Engineer: The target is a DUF3253 domain-containing protein from Cytophagales: MIFAEDIRRTILKLADECGSDGTFGPPEVARAIDAKNWQQLLEQVNLVAHVLINEGKIIPKKSEKTVHEQFAKAPMGIKKAQ

The starting antibody Fv, numbered sequentially along each chain: VH: QVQLQESGPGLVKPSETLSLTCTVSGGPISSRYFAWGWIRQPPGKGLEWIGSIVGSESTYYNPSLKSRVTISVDTSKNQFSLKMNSMTAADTAVYYCARGVRVYDYSTGKYYLGLVLYWGQGTLVTVSS VL: QSALTQPPSVSGAPGQRVAISCTGSSANIGGRYSVHWYQQLPRTAPKLLIYGNNNRYSGVPDRFSGSQSGTSASLVITGLQPEDEADYFCQSWDSSSLAIVFGTGTKVTVL

Folding the sequences together gives this model.
């Protein structure tokens, strides 16, 4: 079982590492937590990210960079709140 | 903080149309990442989701109510509204406006509506002659 | 007409443990759509308690916990307090009806 605290910490850490110009998405967060079983974490990462957005800790952004546009139809990239 | 306030009549006659408005303060309503919805609760009973709107254009409706419900947004007033036609005594309930989220389901490639983050205080609507 | 099934009521003395079940189907909880829990104190609006099956919302005491297995979910309150007396509702997404579905509600009584 993955706890929300682990997901929150990972999102905030990646947001700090990417800086003001970088974006990442729920798949990157999930893979950072569990590279082998990351797909099982996607819903939980999405939910925690929305809570963090609601708290003002991160900003949602449309993903603009993708190798596979059909996979990037996901609505949300994440960046650090300023 | 985002705050939600319902407004509208407390009494509606049978067969008439209910019109409620929710005023949102503390944040813009036009965000495509949040869903703005209506949920009702008959006195002493459970919760029933009526519908939601995302990004001022994408609407989602409870299939059992869809034929008589319209949800819309007025971005200039930062408000969203519910219209429900053909009211009956069975529609007597407390009506809540709510802020929730729309989530992308990576396994299906479709959107779904997730959790409800904030609820308004609710307004009682009675359907009586 | 899909609703998630909850017991109508549960009760416990202060300090005891109570559990509230929430039973759904493969179209909602069993389809990996997370369960969220709301607390509704008397004459107030519901408020978010647990989201994503087991995540406590900000300010929620540690005595509240949630879990999910198969087509069911559970909310557990340990160390029951008088202020926990409220109605509790679970909620998920139902992919067959394309709708938010709530549980039937459980009244917790503190003896």
């Amino acid at each position: 079982m993955i706890f929300a605290e682990d997901i929150r910490r990972t999102i905030l850490k990646l947001a700090d590492e990417c800086g003001s110009d970088g974006t990442f998405g729920p798949p990157e967060v999930a893979r950072a937590i569990d590279a082998k079983n990351w797909q099982q974490l996607l819903e939980q990462v999405n939910l925690v990210a929305h809570v963090l957005i609601n708290e003002g800790k991160i900003i949602p952004k449309k993903s603009e960079k993708t190798v596979h546009e059909q996979f990037a139809k996901a609505p949300m990239g994440i960046k650090k709140a300023q | 903080q985002v705050q939600l306030q319902e407004s509208g009549p407390g009494l509606v006659k049978p067969s008439e149309t209910l019109s409620l408005t929710c005023t949102v303060s503390g944040g813009p309503i036009s965000s495509r990442y949040f869903a703005w919805g209506w949920i009702r609760q008959p006195p002493g009973k459970g919760l029933e989701w009526i519908g939601s709107i995302v990004g001022s254009e994408s609407t989602y409706y409870n299939p059992s109510l869809k034929s008589r419900v319209t949800i819309s947004v007025d971005t200039s007033k930062n408000q969203f509204s519910l219209k429900m036609n053909s009211m009956t005594a069975a529609d007597t309930a407390v009506y809540y406006c709510a802020r929730g989220v729309r989530v992308y389901d990576y396994s299906t490639g479709k959107y779904y509506l997730g959790l409800v983050l904030y609820w308004g205080q609710g307004t009682l609507v009675t359907v009586s002659s | 007409q899909s609703a998630l099934t909850q017991p109508p009521s549960v009760s416990g003395a202060p300090g005891q443990r109570v559990a509230i079940s929430c039973t759904g189907s493969s179209a909602n909880i069993g389809g990996r759509y997370s369960v969220h829990w709301y607390q509704q104190l008397p004459r107030t609006a519901p408020k978010l308690l647990i989201y994503g099956n087991n995540n406590r919302y900000s300010g929620v005491p540690d005595r509240f916990s949630g879990s999910q297995s198969g087509t069911s979910a559970s909310l557990v309150i340990t160390g029951l307090q008088p202020e926990d007396e409220a109605d509790y509702f679970c909620q998920s997404w139902d992919s067959s009806s394309l709708a938010i579905v709530f549980g039937t509600g459980t009244k917790v009584t503190v003896l």

Analyst: Every structure and outcome here is a computed prediction, not a laboratory measurement.

Engineer: What does heavy Val101Ser + light Asn55Leu do?

Analyst: It is predicted to bind far better and becomes the parent. In CDR-H3, heavy Ser101 stays against target His50 and adds a hydrogen bond to target Asn54. In CDR-L2, light Leu55 still meets target Ala4 and trades a hydrogen bond to target Gln44 for packing. Either mutation could supply the gain.

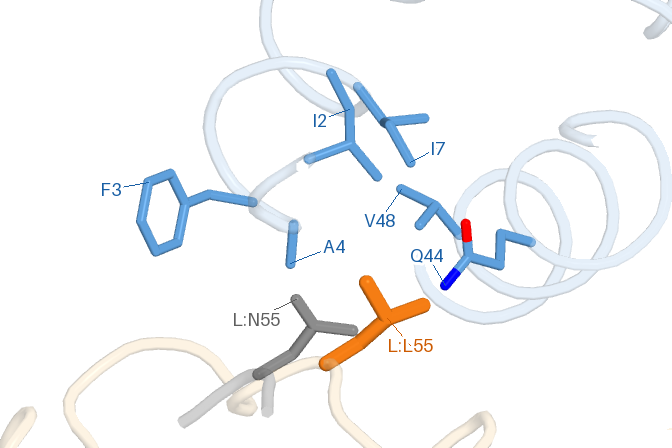
Light Asn55Leu near target Ala4 and Gln44, with the old side chain gray, the new orange and target residues blue. Dashes in these pictures mark polar contacts in a single prediction; the text goes by what most predictions agree on, which may be fewer bonds.

Engineer: And heavy Gly100Ile + heavy Leu117Gln?

Analyst: Predicted binding is worse. Heavy Ile100 makes no lasting contact. Heavy Gln117 hydrogen-bonds to target Asn54, but that residue loses packing from heavy Phe34 and its backbone bond to heavy Arg99, perhaps a poor exchange.

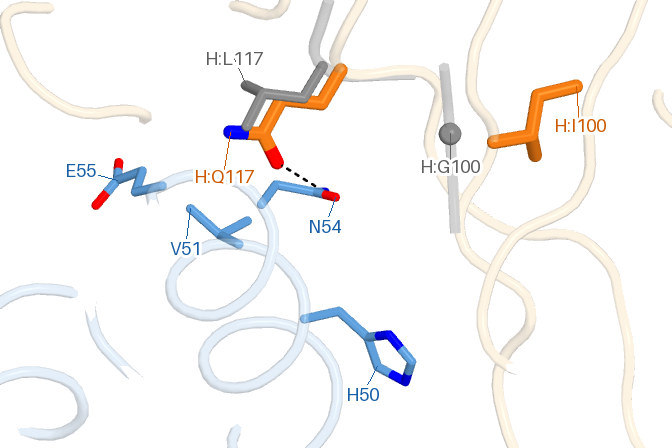
Heavy Gly100Ile + heavy Leu117Gln near target Val51 and Asn54.

Engineer: What about heavy Phe34Tyr + heavy Tyr106Val + light Leu55Val?

Analyst: That design is predicted to bind far worse, and cannot be placed reliably. The parent's heavy Tyr106 lies against target Pro26, Glu43, Asn46 and His68. Valine may be too small there, though no mutation is isolated.

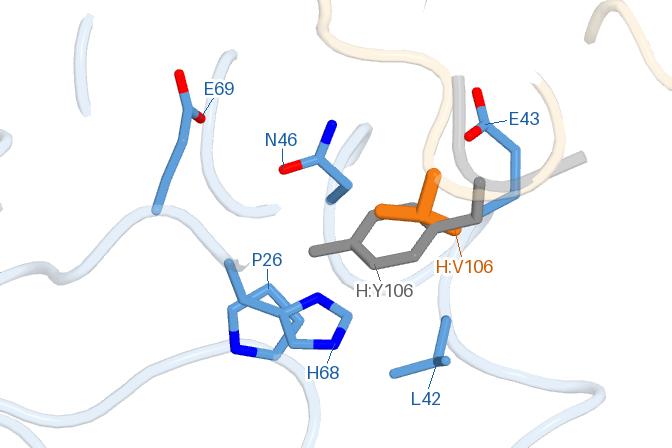
Heavy Tyr106Val with target Pro26, Glu43 and His68.

Engineer: Heavy Gly100Ile + heavy Arg102Ala + heavy Tyr106Ser?

Analyst: Much worse binding is predicted. CDR-H3 loses its aromatic ring at 106 and an arginine that grazes target His50 and Glu69. Without a dependable pose, the new contacts are unknown.

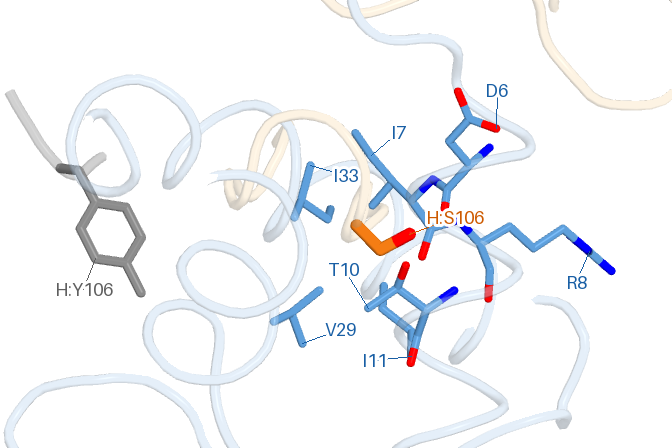
Heavy Tyr106Ser overlaid on the parent's pose, with target Ile7, Ile11 and Val29.

Engineer: How does heavy Arg99Tyr + light Leu55Phe fare?

Analyst: It is predicted to bind worse. Light Phe55 reaches further, to target Phe3, Ile7 and Val48, but the antibody shifts. Heavy Tyr99 bonds to target Asn54 without arginine's link to its backbone, and heavy Ser101 loses its bond there. The extra packing apparently does not compensate.

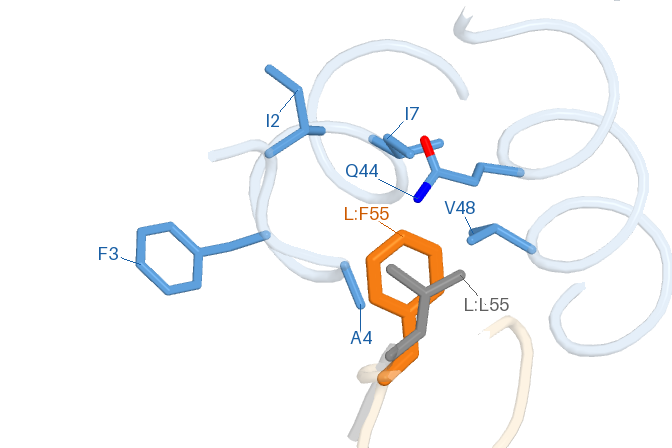
Light Leu55Phe among target Phe3, Ile7 and Val48.

Engineer: What happens with heavy Arg102Ile + heavy Leu117Gln?

Analyst: Predicted binding is far worse. A polar side chain replaces the leucine against target Asn54, but the modelled placement is too uncertain to explain the loss.

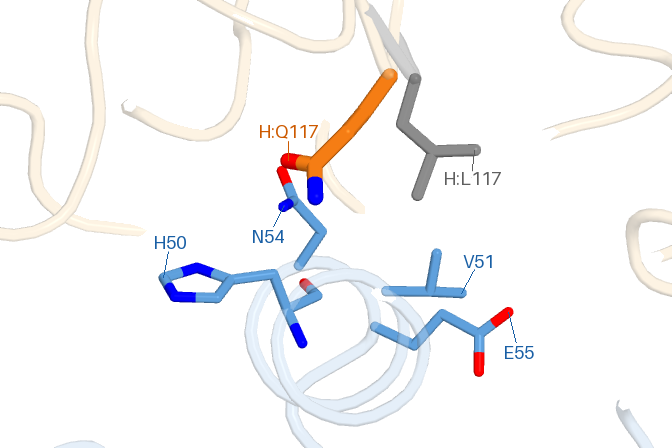
Heavy Leu117Gln overlaid on the parent's pose, near target Val51 and Asn54.

Engineer: And heavy Phe34Gln + heavy Val54Ile + heavy Gly100Ile?

Analyst: This design is predicted to bind better and becomes the parent. None of the new side chains holds a steady target contact, and heavy position 34, in CDR-H1, gives up packing against target Ile53 and Asn54. Elsewhere, heavy Tyr33 gains packing against target Lys61 and Met76, and the heavy Arg102 backbone bonds to target His50, while some bonds to target Asn54 disappear. The benefit seems indirect.

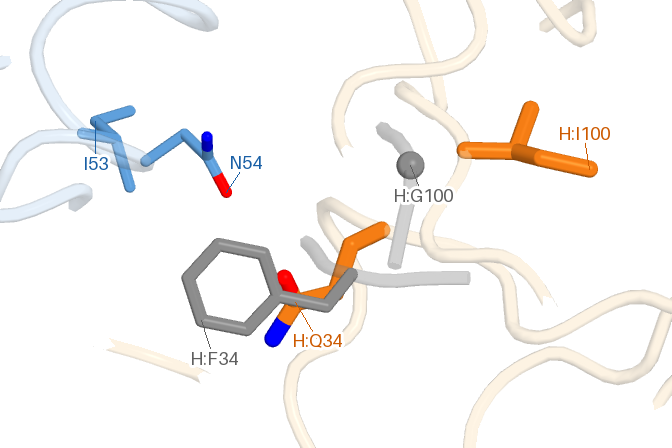
Heavy Phe34Gln + heavy Gly100Ile near target Ile53 and Asn54.

Engineer: On this parent, what does heavy Arg102Ile + heavy Leu117Gln do?

Analyst: It is predicted to bind far worse. Heavy Ile102 touches target His50 but lacks the backbone bond, and heavy Tyr33 loses its added packing. New hydrogen bonds from heavy Gln117 to target Val51 and Asn54 appear insufficient.

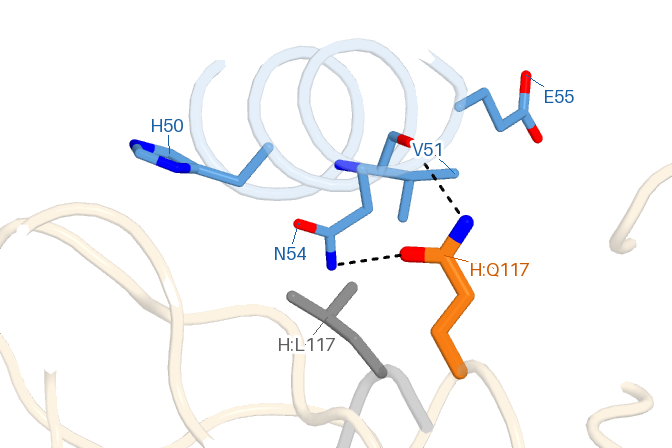
Heavy Leu117Gln beside target Val51 and Asn54.

Engineer: Heavy Ser101Val + heavy Arg102Ile?

Analyst: The prediction is much worse binding. Heavy Val101 rests against target His50 and Asn54, but the pose moves and heavy position 102 loses its backbone bond. Isoleucine branches close to the backbone, which may alter the loop's shape.

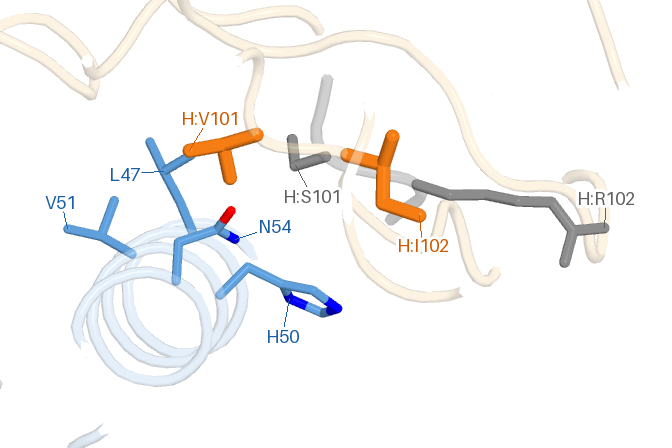
Heavy Ser101Val + heavy Arg102Ile near target His50 and Asn54.

Engineer: What about heavy Tyr33Ser + light Arg32Tyr + light Leu55Lys?

Analyst: It is predicted to bind far worse, with no trustworthy pose. Serine removes the ring covering target Pro60, Lys61 and Met76, and lysine brings charge where leucine meets target Ala4. Either could hurt. The parent's light Arg32 only brushes target Glu43.

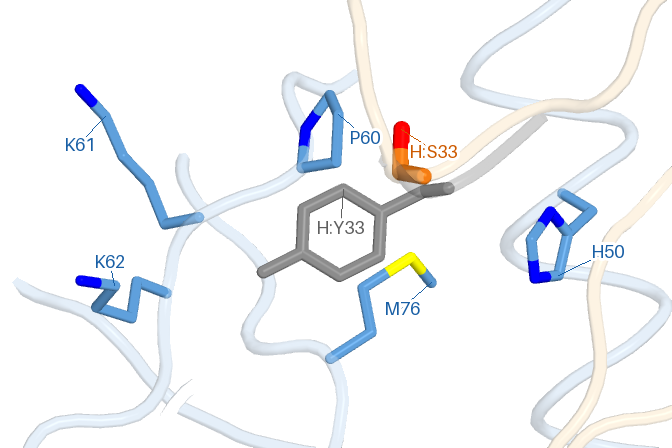
Heavy Tyr33Ser overlaid on the parent's pose, near target Pro60, Lys61 and Met76.

Engineer: And heavy Ser101Val + heavy Arg102Ile + heavy Val116Leu?

Analyst: Far worse binding is expected. Heavy Leu116, like the valine, has no stable contact. The antibody shifts, losing the backbone bond to target His50 and some heavy Tyr33 packing.

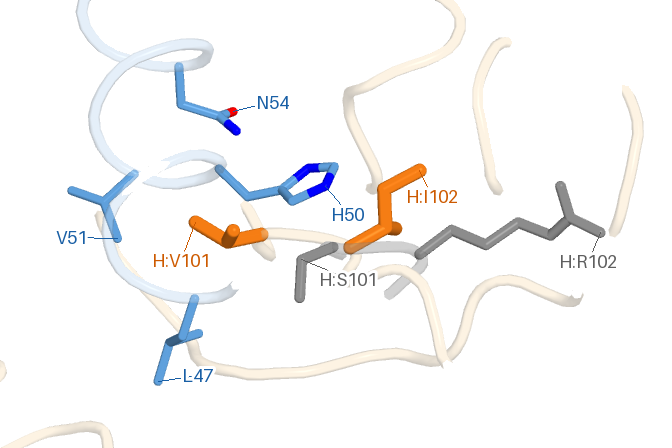
Heavy Ser101Val + heavy Arg102Ile beside target Leu47, His50 and Asn54.

Engineer: How about heavy Tyr106Ile + light Leu55Phe?

Analyst: This pair is predicted to bind far worse. Heavy Ile106 keeps target Leu42 and Pro75 but loses target Pro26 and Pro27. Aromatic rings stack well on prolines, so that loss may matter, although the bulkier light Phe55 could also contribute despite its wider contacts.

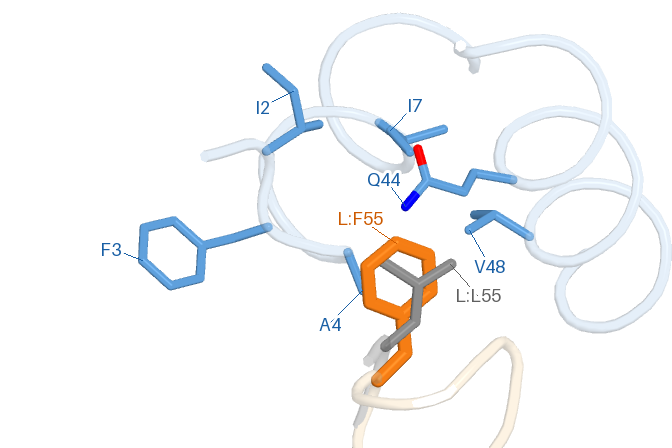
Light Leu55Phe near target Phe3, Ala4 and Ile7.

Engineer: Light Gly52Arg + light Leu55Met?

Analyst: Predicted binding is much worse, and the pose is unresolved. The parent's light Gly52 bonds to target Gln44 through its backbone, so there may be little room for arginine.

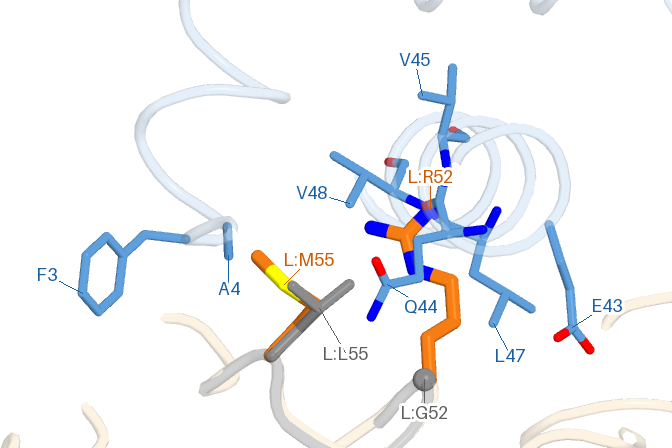
Light Gly52Arg + light Leu55Met overlaid on the parent's pose, near target Gln44 and Leu47.

Engineer: What does heavy Ser101Val + heavy Arg102Ile + heavy Gly114Ser give?

Analyst: It is predicted to bind worse. Again the pose moves and the backbone bond to target His50 goes. Adding heavy Ser114 softens the loss seen with the other two mutations alone, though its faint contact with target Leu47 hardly explains why.

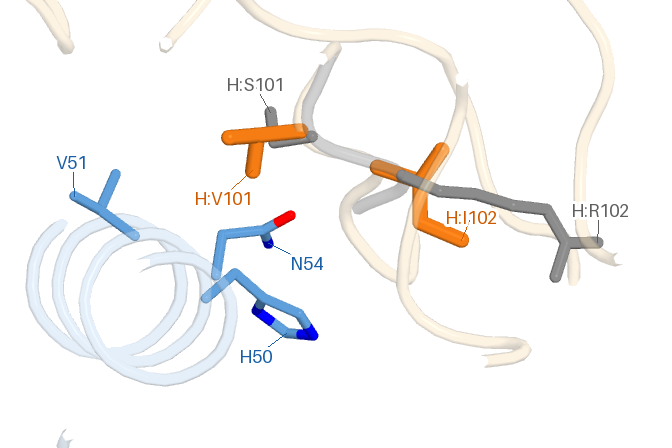
Heavy Ser101Val + heavy Arg102Ile near target His50 and Asn54, with the parent overlaid on the new pose.

Engineer: And heavy Ser101Thr + light Ser58Phe?

Analyst: Worse binding is predicted. Heavy Thr101 still meets target His50, while light Phe58 loses serine's glancing contact with target Arg8 and Glu55. Heavy Leu117 and light Tyr57 both leave target Val51, a plausible cost.

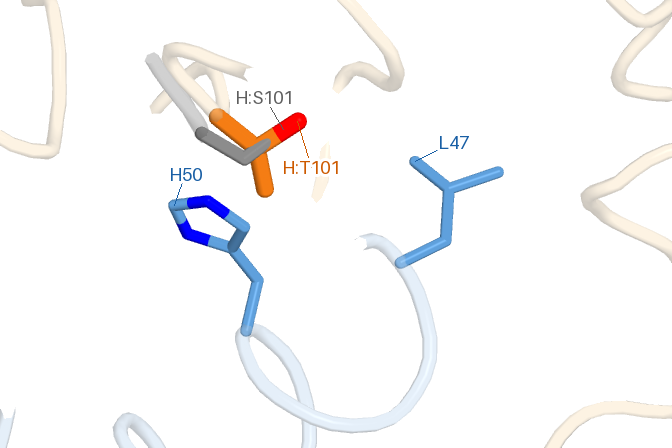
Heavy Ser101Thr beside target Leu47 and His50.

Engineer: Heavy Leu117Gln + light Tyr51Phe?

Analyst: That design is predicted to bind far worse. Light Phe51, in the framework, retains target Leu47, Val48 and Val51, and heavy Gln117 adds a bond to target Asn54. Heavy Tyr33 loses packing against target Lys61, but the contacts do not explain so large a drop.

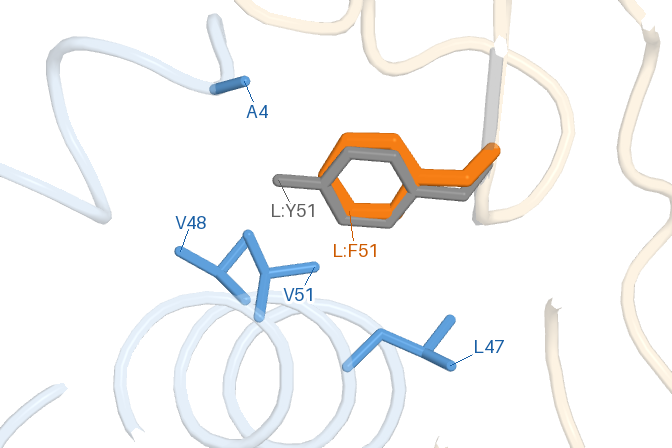
Light Tyr51Phe against target Leu47, Val48 and Val51.

Engineer: What about heavy Ser101Val + light Ser34Gly?

Analyst: Predicted binding is about the same, so the parent stays. Light Gly34 loses the hydrogen bond to target Glu43, while heavy Val101 adds packing against target Asn54. The pose shifts, moving heavy Tyr33 from target Lys61 and Met76 to target His50, Ile53 and Asn54. Gains and losses may cancel.

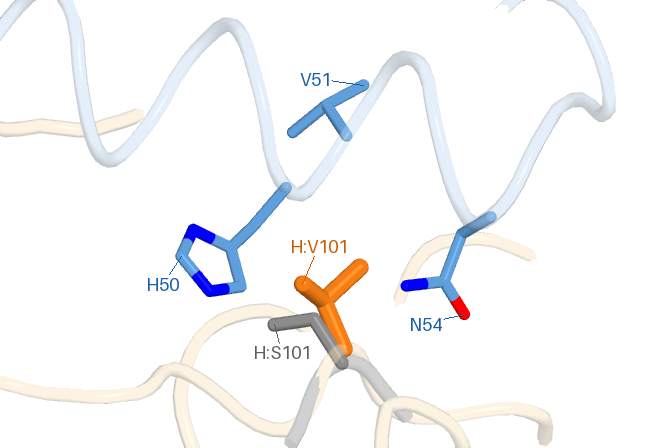
Heavy Ser101Val near target His50 and Asn54, with the parent overlaid on the new pose.

Engineer: Which design comes out best?

Analyst: Heavy Phe34Gln + heavy Val54Ile + heavy Gly100Ile + heavy Val101Ser + light Asn55Leu is predicted to bind far better than the start, with a confidently modelled interface. Its sequence is: VH: QVQLQESGPGLVKPSETLSLTCTVSGGPISSRYQAWGWIRQPPGKGLEWIGSIIGSESTYYNPSLKSRVTISVDTSKNQFSLKMNSMTAADTAVYYCARISRVYDYSTGKYYLGLVLYWGQGTLVTVSS VL: QSALTQPPSVSGAPGQRVAISCTGSSANIGGRYSVHWYQQLPRTAPKLLIYGNNLRYSGVPDRFSGSQSGTSASLVITGLQPEDEADYFCQSWDSSSLAIVFGTGTKVTVL

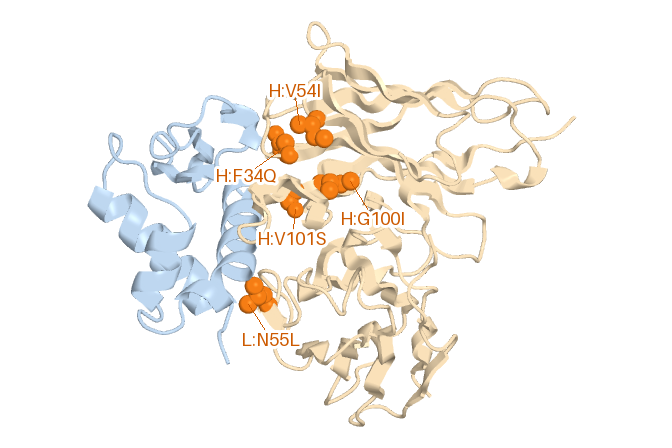
The final complex, with the target pale blue, the antibody pale orange and mutated side chains as orange spheres.

Engineer: What does this target want from a binder?

Analyst: The predictions favor nonpolar cover over target Leu47, Val48 and Val51, supplied by heavy Val103, Leu115 and Leu117 and light Tyr51 and Tyr57. Hydrogen bonds surround that patch: heavy Tyr112 to target Glu43, heavy Arg99 to target Asn54, and the backbones of light Gly52, heavy Tyr104 and heavy Arg102 to target Gln44, Asn46 and His50, respectively.

They also favor tyrosines at heavy 33 and 106 against the target's prolines, and a small residue at heavy 101 together with leucine at light 55.

They disfavor designs that shrink those tyrosines, replace heavy Arg102, or put glutamine at heavy 117, arginine at light 52 or phenylalanine at light 55. Those mutations always come with others, so individual blame is an inference. An added hydrogen bond or a larger side chain does not guarantee better predicted binding when existing contacts give way.